# Editing a minibinder against a DUF427 protein

The target is a DUF427 domain-containing protein from Alphaproteobacteria.

Target sequence: MTAQCLDKDIKISPIKGRAHVLFDGAEIASSTKAMQLDEPGSPLRIYFPREDIQPSILEETETRTHCPYKGEAWYCTIKTLTATGTDQVWYYPDPCPLVEPIRDMLAFWGDRIEVRLSEV

Starting binder sequence: QEVRIKLERDKKGKLYSIVMIPGPHQPDSLEEGFSNQYAAPAGSEEYRELLAEVKREHPDHEFVEVR

Predicted complex (target, then binder):
Amino acid sequence: MTAQCLDKDIKISPIKGRAHVLFDGAEIASSTKAMQLDEPGSPLRIYFPREDIQPSILEETETRTHCPYKGEAWYCTIKTLTATGTDQVWYYPDPCPLVEPIRDMLAFWGDRIEVRLSEV
Amino acid sequence: QEVRIKLERDKKGKLYSIVMIPGPHQPDSLEEGFSNQYAAPAGSEEYRELLAEVKREHPDHEFVEVR
């Protein structure tokens, strides 16, 4: 089954300053190279390069979801010494053309997740 | 649980059916509660094939066309 990619006024741009992710109160990511994705009708999303995440806390899962504008999302679980965040990380390994700039970059969502932006 | 089908036009004006499948994940912000969403050209063989696959995978779901 070939997924159809639709067009939408999605804007992707580098963040200004530094983006941070906290999980259960601890910083698990920090990046000056993150991309902000602005999708009409949706909250802003921040996508992080994989090298800016501690790889030992991410575990790939079998969960998949599909978006007609972005493609198939693949998921990771966050596991720290004190907490587990099941399927709270996703990325697009083969994104729709509209969102090519976020290929393989990680987005974070859900309970105990805070995404913050700060000025340099 | 219900599968929702709605019509959308792309930027070129072509009409698509979007099949929206309920689930707990929200990587997209199209509609809260619909983790999987697939598009096919409205009235197409691709749409009929998509719908048949979704019905096979979700045999107990209601299918509802929405605005």
């Amino acid at each position: 089954m070939t997924a159809q990619c639709l067009d939408k006024d999605i804007k992707i741009s580098p963040i200004k300053g530094r983006a941070h992710v906290l999980f259960d109160g601890a910083e698990i990511a920090s990046s000056t190279k993150a991309m902000q994705l602005d999708e009409p009708g949706s909250p802003l999303r921040i996508y992080f390069p994989r090298e800016d995440i501690q790889p030992s806390i991410l575990e790939e899962t079998e969960t998949r979801t599909h978006c007609p504008y972005k493609g198939e999302a693949w998921y990771c679980t966050i596991k720290t010494l004190t907490a587990t965040g099941t399927d709270q990380v996703w990325y697009y390994p083969d994104p729709c053309p509209l969102v090519e700039p976020i290929r393989d970059m990680l987005a974070f969502w859900g309970d105990r997740i805070e995404v913050r932006l700060s000025e340099v | 649980q219900e599968v929702r089908i709605k019509l959308e036009r792309d930027k070129k004006g072509k009409l698509y059916s979007i099949v929206m499948i309920p689930g707990p994940h929200q990587p997209d912000s199209l509609e809260e509660g619909f983790s999987n969403q697939y598009a096919a050209p409205a009235g197409s063989e691709e749409y009929r094939e998509l719908l048949a696959e979704v019905k096979r995978e979700h045999p107990d779901h209601e299918f509802v066309e929405v605005r």

All structures here are computer models, and all binding outcomes are predicted from them rather than measured.

## Q26Y + P27F + A39Y

The starting binder is our first working design. Its loop residue Q26 rests on target W109, P27 lies against target Y75 and W90, and strand residue A39 meets target L6. Does making all three aromatic weaken or strengthen the association?

Result: It is predicted to weaken it greatly.

The model finds no reliable placement for this mutant. The rings may be too bulky, but no single edit can be blamed.

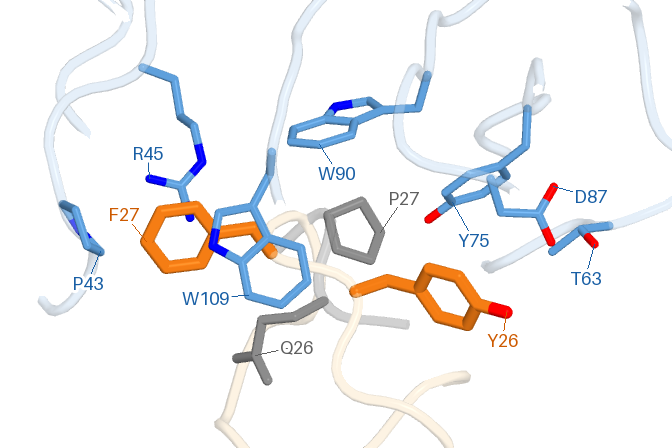
P27F and Q26Y near target Y75, W90 and W109, with old side chains gray, new ones orange and target residues blue. The close-ups each come from a single predicted structure, whose polar contacts are dashed; the text goes by what most predictions agree on, which may be fewer bonds.

## Y16F + H25N + Q26P

Binder strand residue Y16 touches target L6. In the loop, H25 contacts target T63, T65 and Y75 and hydrogen-bonds to D87, while Q26 meets W109. Do these edits compromise binding?

Result: No, the mutant is predicted to roughly match the working design.

F16 keeps the L6 contact, but N25 and P26 only graze target T65 and Y75, respectively. Binder S35 gains a backbone hydrogen bond with target H66. Either that compensates, or the lost loop contacts matter little.

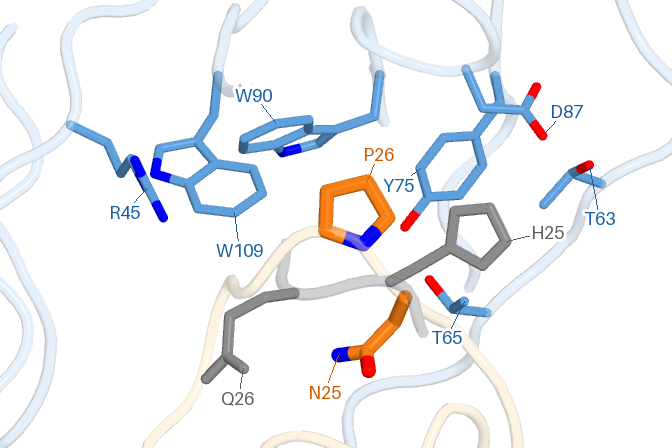
H25N and Q26P near target T65, Y75, D87 and W109.

## Y16E + Q26R + P27Y

Binder Y16 leans on target L6, Q26 on W109, and P27 on Y75 and W90. Would two new charges and an aromatic ring leave the binder binding any differently?

Result: Yes, far more weakly, by prediction.

No dependable complex emerges. Glutamate is a poor partner for leucine, and replacing proline may loosen the loop, though neither explanation is tested alone.

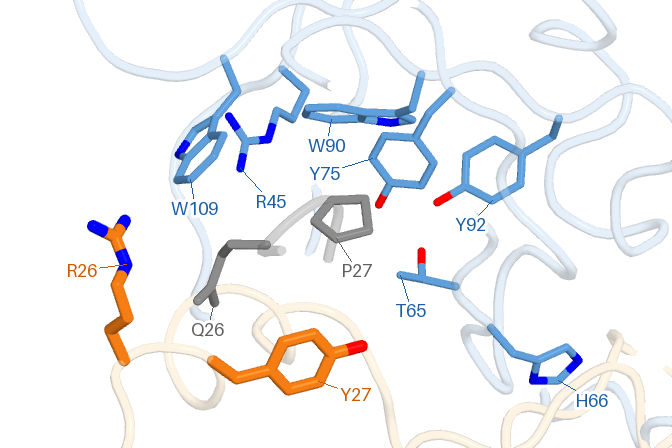
P27Y and Q26R, laid onto the earlier design's pose, near target R45, Y75, W90 and W109.

## K11Y

K11, in a binder loop, lies along target D7, K8 and D9. Is the tyrosine mutant a stronger binder than the working design, or a weaker one?

Result: A weaker one, the model predicts.

Y11 still touches D7 and D9 and makes a backbone hydrogen bond with D7, which also forms a salt bridge with binder K12. These gains do not explain the decline. A positive charge may simply suit a position beside two aspartates.

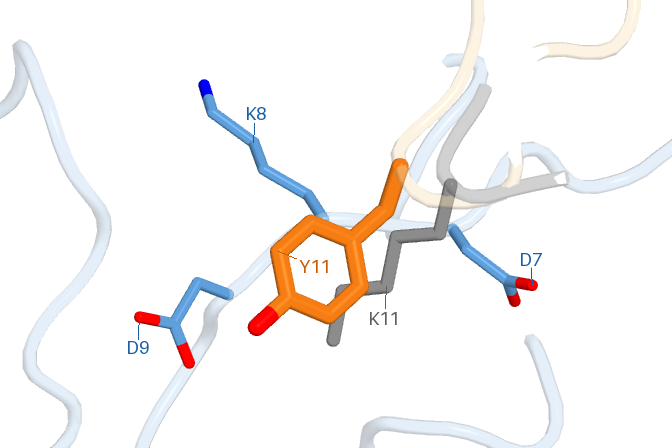
K11Y beside target D7, K8 and D9.

## Q37G

Q37, in the binder's third strand, hydrogen-bonds through its backbone to target H66 and touches P68. Can you tell whether removing its side chain loses or gains affinity?

Result: Neither; predicted affinity is about the same.

G37 gives up P68 but keeps the bonds to H66, and binder E8 gains a hydrogen bond to target Y69. The backbone appears to do the essential work here. The working design keeps Q37.

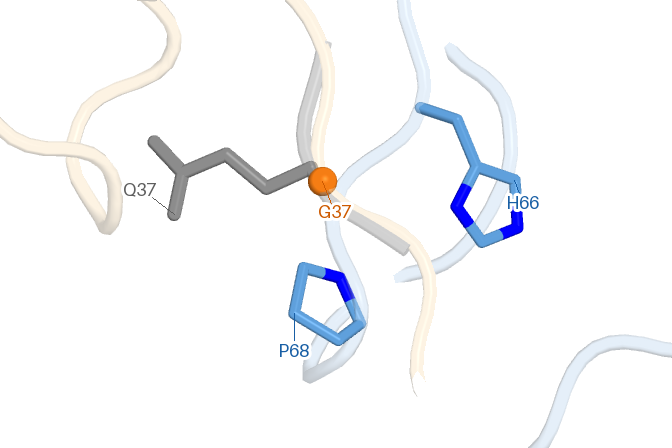
Q37G beside target H66 and P68.

## S35E

S35, in the same binder strand, only brushes target T65 and H66. In short, what effect would you expect from a glutamate here?

Result: It is expected to diminish binding.

E35 makes equally faint contact, but the binder shifts. Its A39 reaches target P68, while I18 loses target L6, P27 loses W90, and D28 loses its salt bridge to K70. A longer, charged side chain seems to disturb contacts well beyond its own.

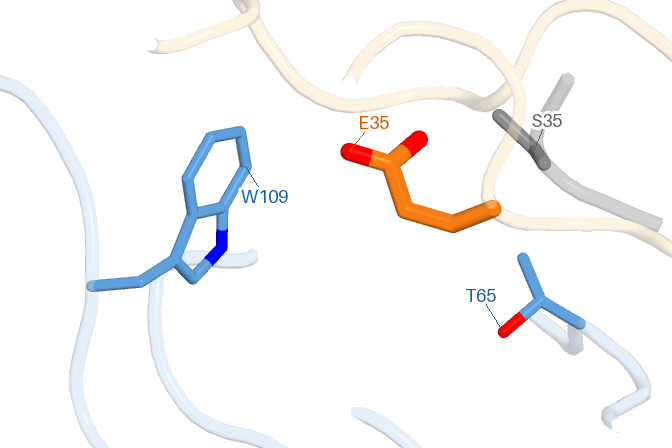
S35E with target T65 and W109.

## N36H

Binder strand residue N36 sits against target T65 and hydrogen-bonds to the backbone of H66. Does histidine weaken or strengthen the association?

Result: It strengthens it in the prediction, and N36H enters the working design.

H36 hydrogen-bonds to the backbone of target R64 and lies against both T65 and H66. Binder S35 also gains a backbone bond with H66. Histidine offers a flat ring as well as polar atoms, which probably lets it cover more of this target strand and improve the pairing.

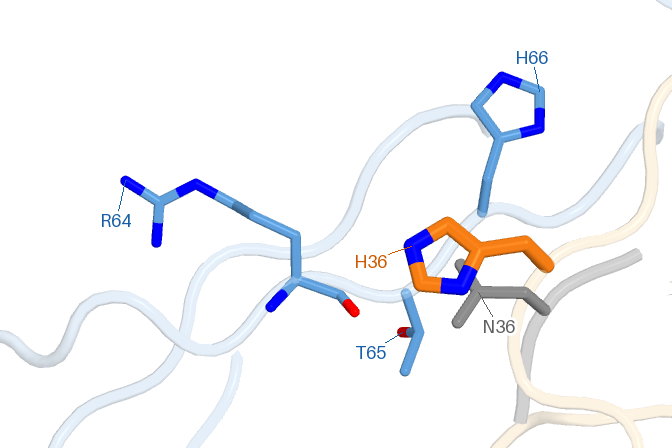
N36H against target R64, T65 and H66.

## E8F + H25K + H36T

In the working design, E8 of the binder's first strand grazes target Y69, H25 now lacks a steady partner, and H36 engages target R64, T65 and H66. Does replacing all three compromise binding?

Result: Yes, predicted binding suffers badly.

F8 reaches target L6, and K25 skims W109. T36 touches T65 and bonds to the H66 backbone, much as asparagine did. Binder K11 trades its packing against target D7 and K8 for a salt bridge to D7, and D28 loses its packing against target W90. Losing histidine 36 plausibly contributes, but the other edits may too.

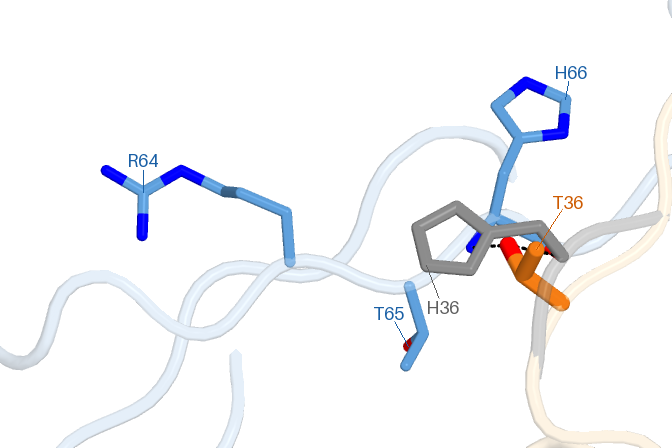
H36T beside target R64, T65 and H66.

## A39Q

Binder A39 pairs its backbone with target Q4 and nestles against L6. Would glutamine make the binder bind any differently?

Result: Yes, it is predicted to bind much more weakly.

This edit alone leaves the model unable to place the binder convincingly. Where backbones pair closely, side chains can have little room, so size is the likely problem.

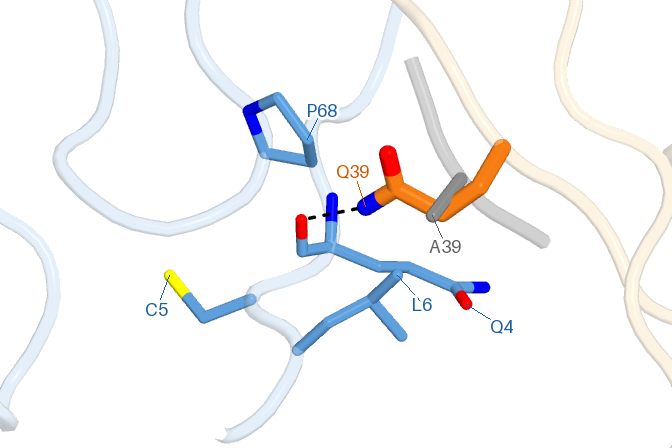
A39Q near target Q4, C5, L6 and P68.

## Q26E

Binder loop residue Q26 now makes only glancing contact with target T65. Which better describes its acidic counterpart, a stronger binder or a weaker one?

Result: Neither; it is modelled as binding about equally.

E26 settles against T65 and hydrogen-bonds to target Y92, and binder D28 reaches target S42. However, D28 loses its own bond to Y92, and binder P27 loses a backbone bond to target R45. The loop seems to exchange contacts without net profit, and Q26 stays.

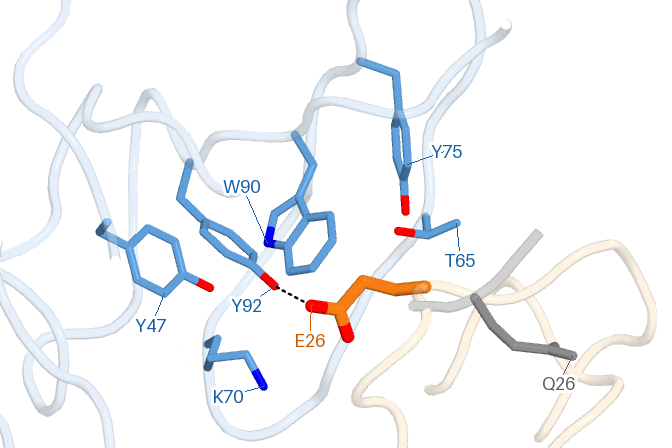
Q26E near target T65, K70, Y75 and Y92.

## Y16L + Y38R + E49D

On the binder's strands, Y16 covers target Q4 and L6, and Y38 contacts target M1, A3 and H66. Helix residue E49 just reaches target T2. Would you say this mutant loses or gains affinity?

Result: It loses a great deal of predicted affinity.

The model yields no trustworthy complex. Two aromatic surfaces disappear together, and arginine may sit poorly by the nonpolar M1 and A3, but the effects cannot be separated.

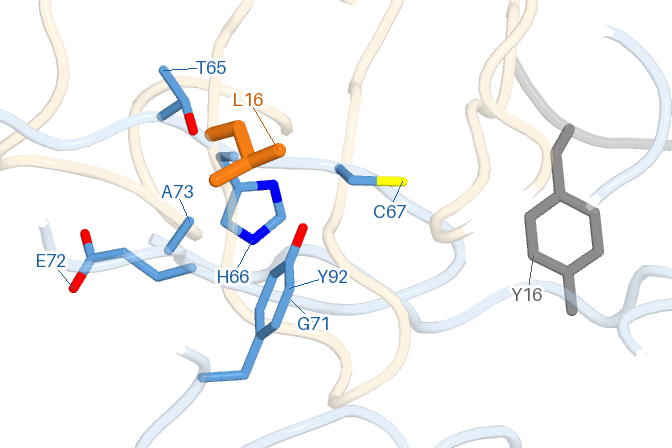
Y16L, laid onto the earlier design's pose, with target residues including T65, H66, C67 and Y92.

## K11E + Q37S + Y38W

Binder K11 borders target D7, K8 and D9. Q37 bonds to target H66 and touches P68, while Y38 spans target M1, A3 and H66. What is the expected effect of these edits?

Result: Binding is expected to diminish.

E11 stays by D7 and K8 and hydrogen-bonds to the D9 backbone. S37 keeps the H66 bonds but loses P68, which binder L30 now touches, and W38 loses M1. An acid beside two aspartates is suspect, in keeping with K11Y, although the other edits could share the cost.

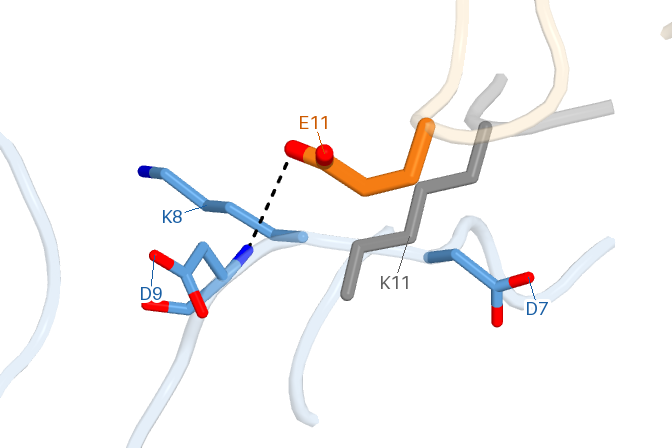
K11E beside target D7, K8 and D9.

## Y16F + H25L + H36N

Binder Y16 lies on target Q4 and L6, H25 has no lasting contact, and H36 meets target R64, T65 and H66. Does this combination weaken or strengthen the association?

Result: The prediction is that it weakens it.

F16 preserves its contacts, and L25 adds target T65, Y75 and W109. N36 returns to its original interactions, and binder S35 loses its backbone bond with H66. Since N36H helped by itself, undoing it is the likeliest cause, and the new leucine contacts do not rescue the mutant.

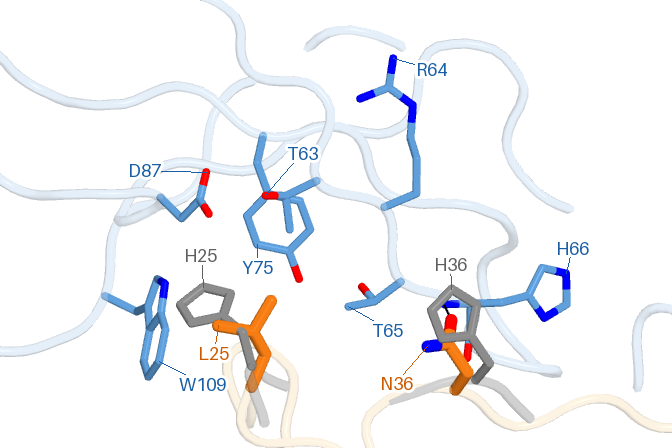
H36N and H25L near target R64, T65, H66, Y75 and W109.

## L30I

L30, in a binder loop, rests against target E39 and Y69. Does isoleucine compromise binding?

Result: No, predicted binding is roughly unchanged.

I30 retains Y69 and lets go of E39. The branching of the side chain seems to matter little, and the working design keeps L30.

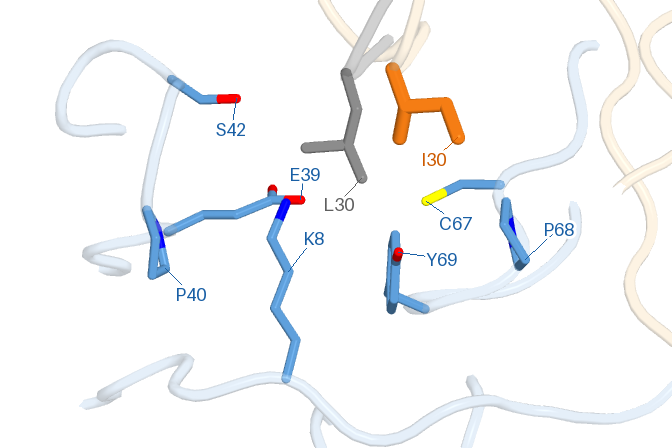
L30I near target E39, P68 and Y69.

## L30S

Serine replaces the same binder leucine, the neighbor of target E39 and Y69, with a small polar group. Would this mutant bind any differently?

Result: No, essentially no differently in the model.

S30 only skims target G41 and S42, while binder E8 gains a hydrogen bond to Y69. Leucine's contacts apparently contribute little, or are easily compensated. The working design is unchanged.

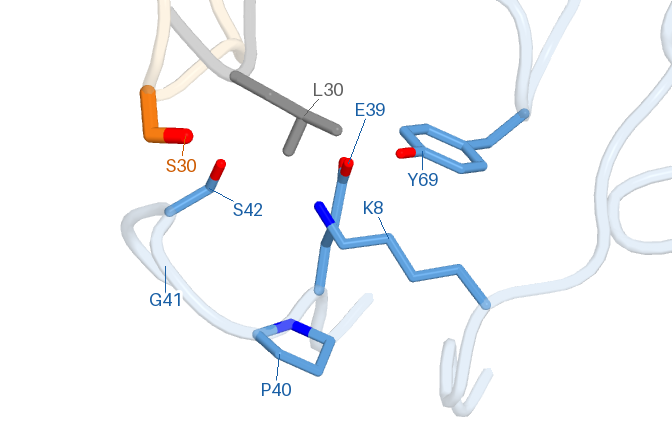
L30S near target E39, G41, S42 and Y69.

## H25P + L30F + Q37G

Binder H25 has no consistent partner, L30 touches target E39 and Y69, and Q37 bonds to target H66 while contacting P68. Is this mutant a stronger binder or a weaker one?

Result: A much stronger one, by prediction, and all three edits join the working design.

F30 lies against target C67 and P68, G37 keeps the backbone bonds to H66, and P25 still has no steady contact. Binder E8 touches and hydrogen-bonds to target Y69, and Q26 reaches T63. Binder D28 no longer sits near the like-charged target E39, while K11 loses contact with target D7 and K8.

Glycine may clear room by P68 for the phenylalanine ring, and proline may stiffen the loop. Q37G made little difference in the starting binder, but no mutant isolates the other two edits, so the credit belongs to the combination.

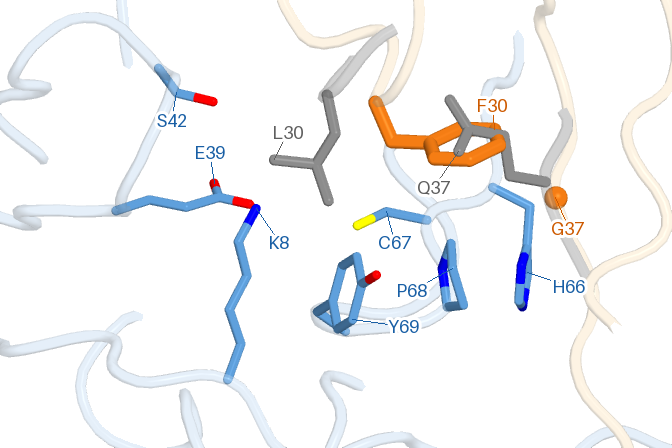
L30F and Q37G near target H66, C67, P68 and Y69.

## A39R

In the updated working design, binder A39 still pairs with the backbone of target Q4 and touches L6. Can you say whether arginine loses or gains affinity?

Result: It is computed to lose affinity heavily.

R39 retains L6 but not the backbone bond to Q4. Binder Y38 also loses target A3, and binder P41 loses Q4. As with glutamine, a long side chain probably prevents the chains from lying close together.

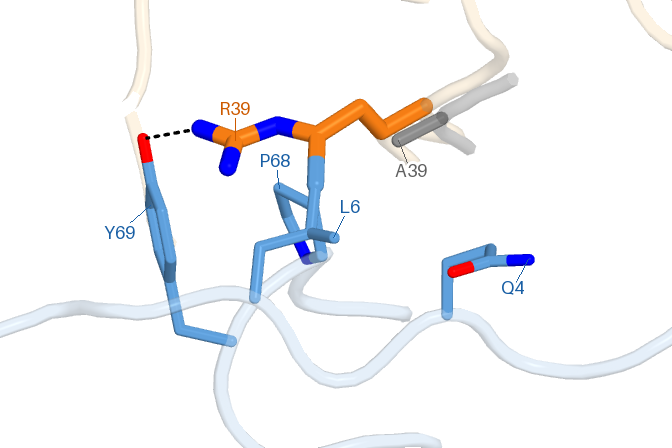
A39R near target Q4, L6, P68 and Y69.

## E8L + Q26E + A39R

Binder E8 hydrogen-bonds to target Y69, Q26 contacts target T63, T65 and Y75, and A39 sits against target Q4 and L6. Briefly, what should these edits do to binding?

Result: They are expected to diminish it sharply.

No credible binding arrangement appears. A39R is damaging alone and could account for this, so the mutant says little about the other two edits.

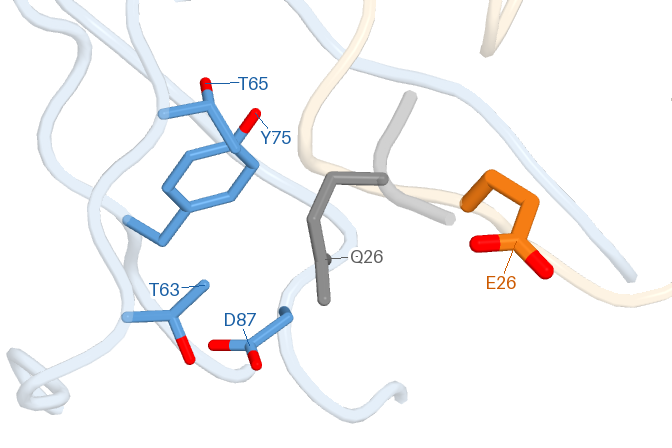
Q26E near target T63, T65, Y75 and D87.

## The best design and what the target wants

The best design overall carries H25P + L30F + N36H + Q37G. It is predicted to bind far better than the starting binder, with a confidently modelled interface.

Final binder sequence: QEVRIKLERDKKGKLYSIVMIPGPPQPDSFEEGFSHGYAAPAGSEEYRELLAEVKREHPDHEFVEVR

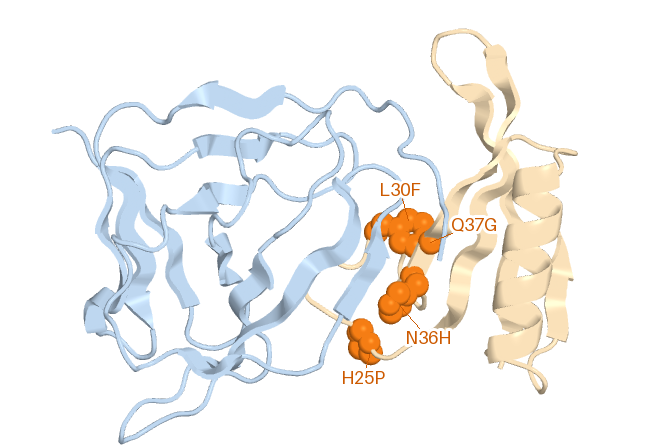
The final complex, with the target pale blue, the binder pale orange and side chains that differ from the start as orange spheres.

The predictions favor a binder strand that pairs closely with the target, using the backbones of positions 35 and 37 at target H66 and that of position 39 at target Q4. Along it they prefer serine to glutamate at 35, histidine at 36 and a small alanine at 39. Position 37 needs no side chain, and glycine there does best together with P25 and an aromatic F30 against target C67 and P68.

The best model also keeps nonpolar surface near the start of the target chain. Binder Y16 and I18 cover target L6, while Y38 and helix residues L50, E53 and V54 surround target M1. In the binder's loop, P27 sits against target Y75, W90 and W109, and the acidic D28 forms salt bridges with target R45 and K70. Binder E8 supplies a hydrogen bond to target Y69. None of these is tested by a single edit, so their importance rests mainly on the modelled contacts.

Above all, the predictions argue against long side chains at binder position 39. They also disfavor giving up H36 or the positive charge at 11 and, less certainly, replacing P27 with an aromatic ring. Extra contacts are no guarantee of better predicted binding, especially when they come at the expense of the backbone pairing.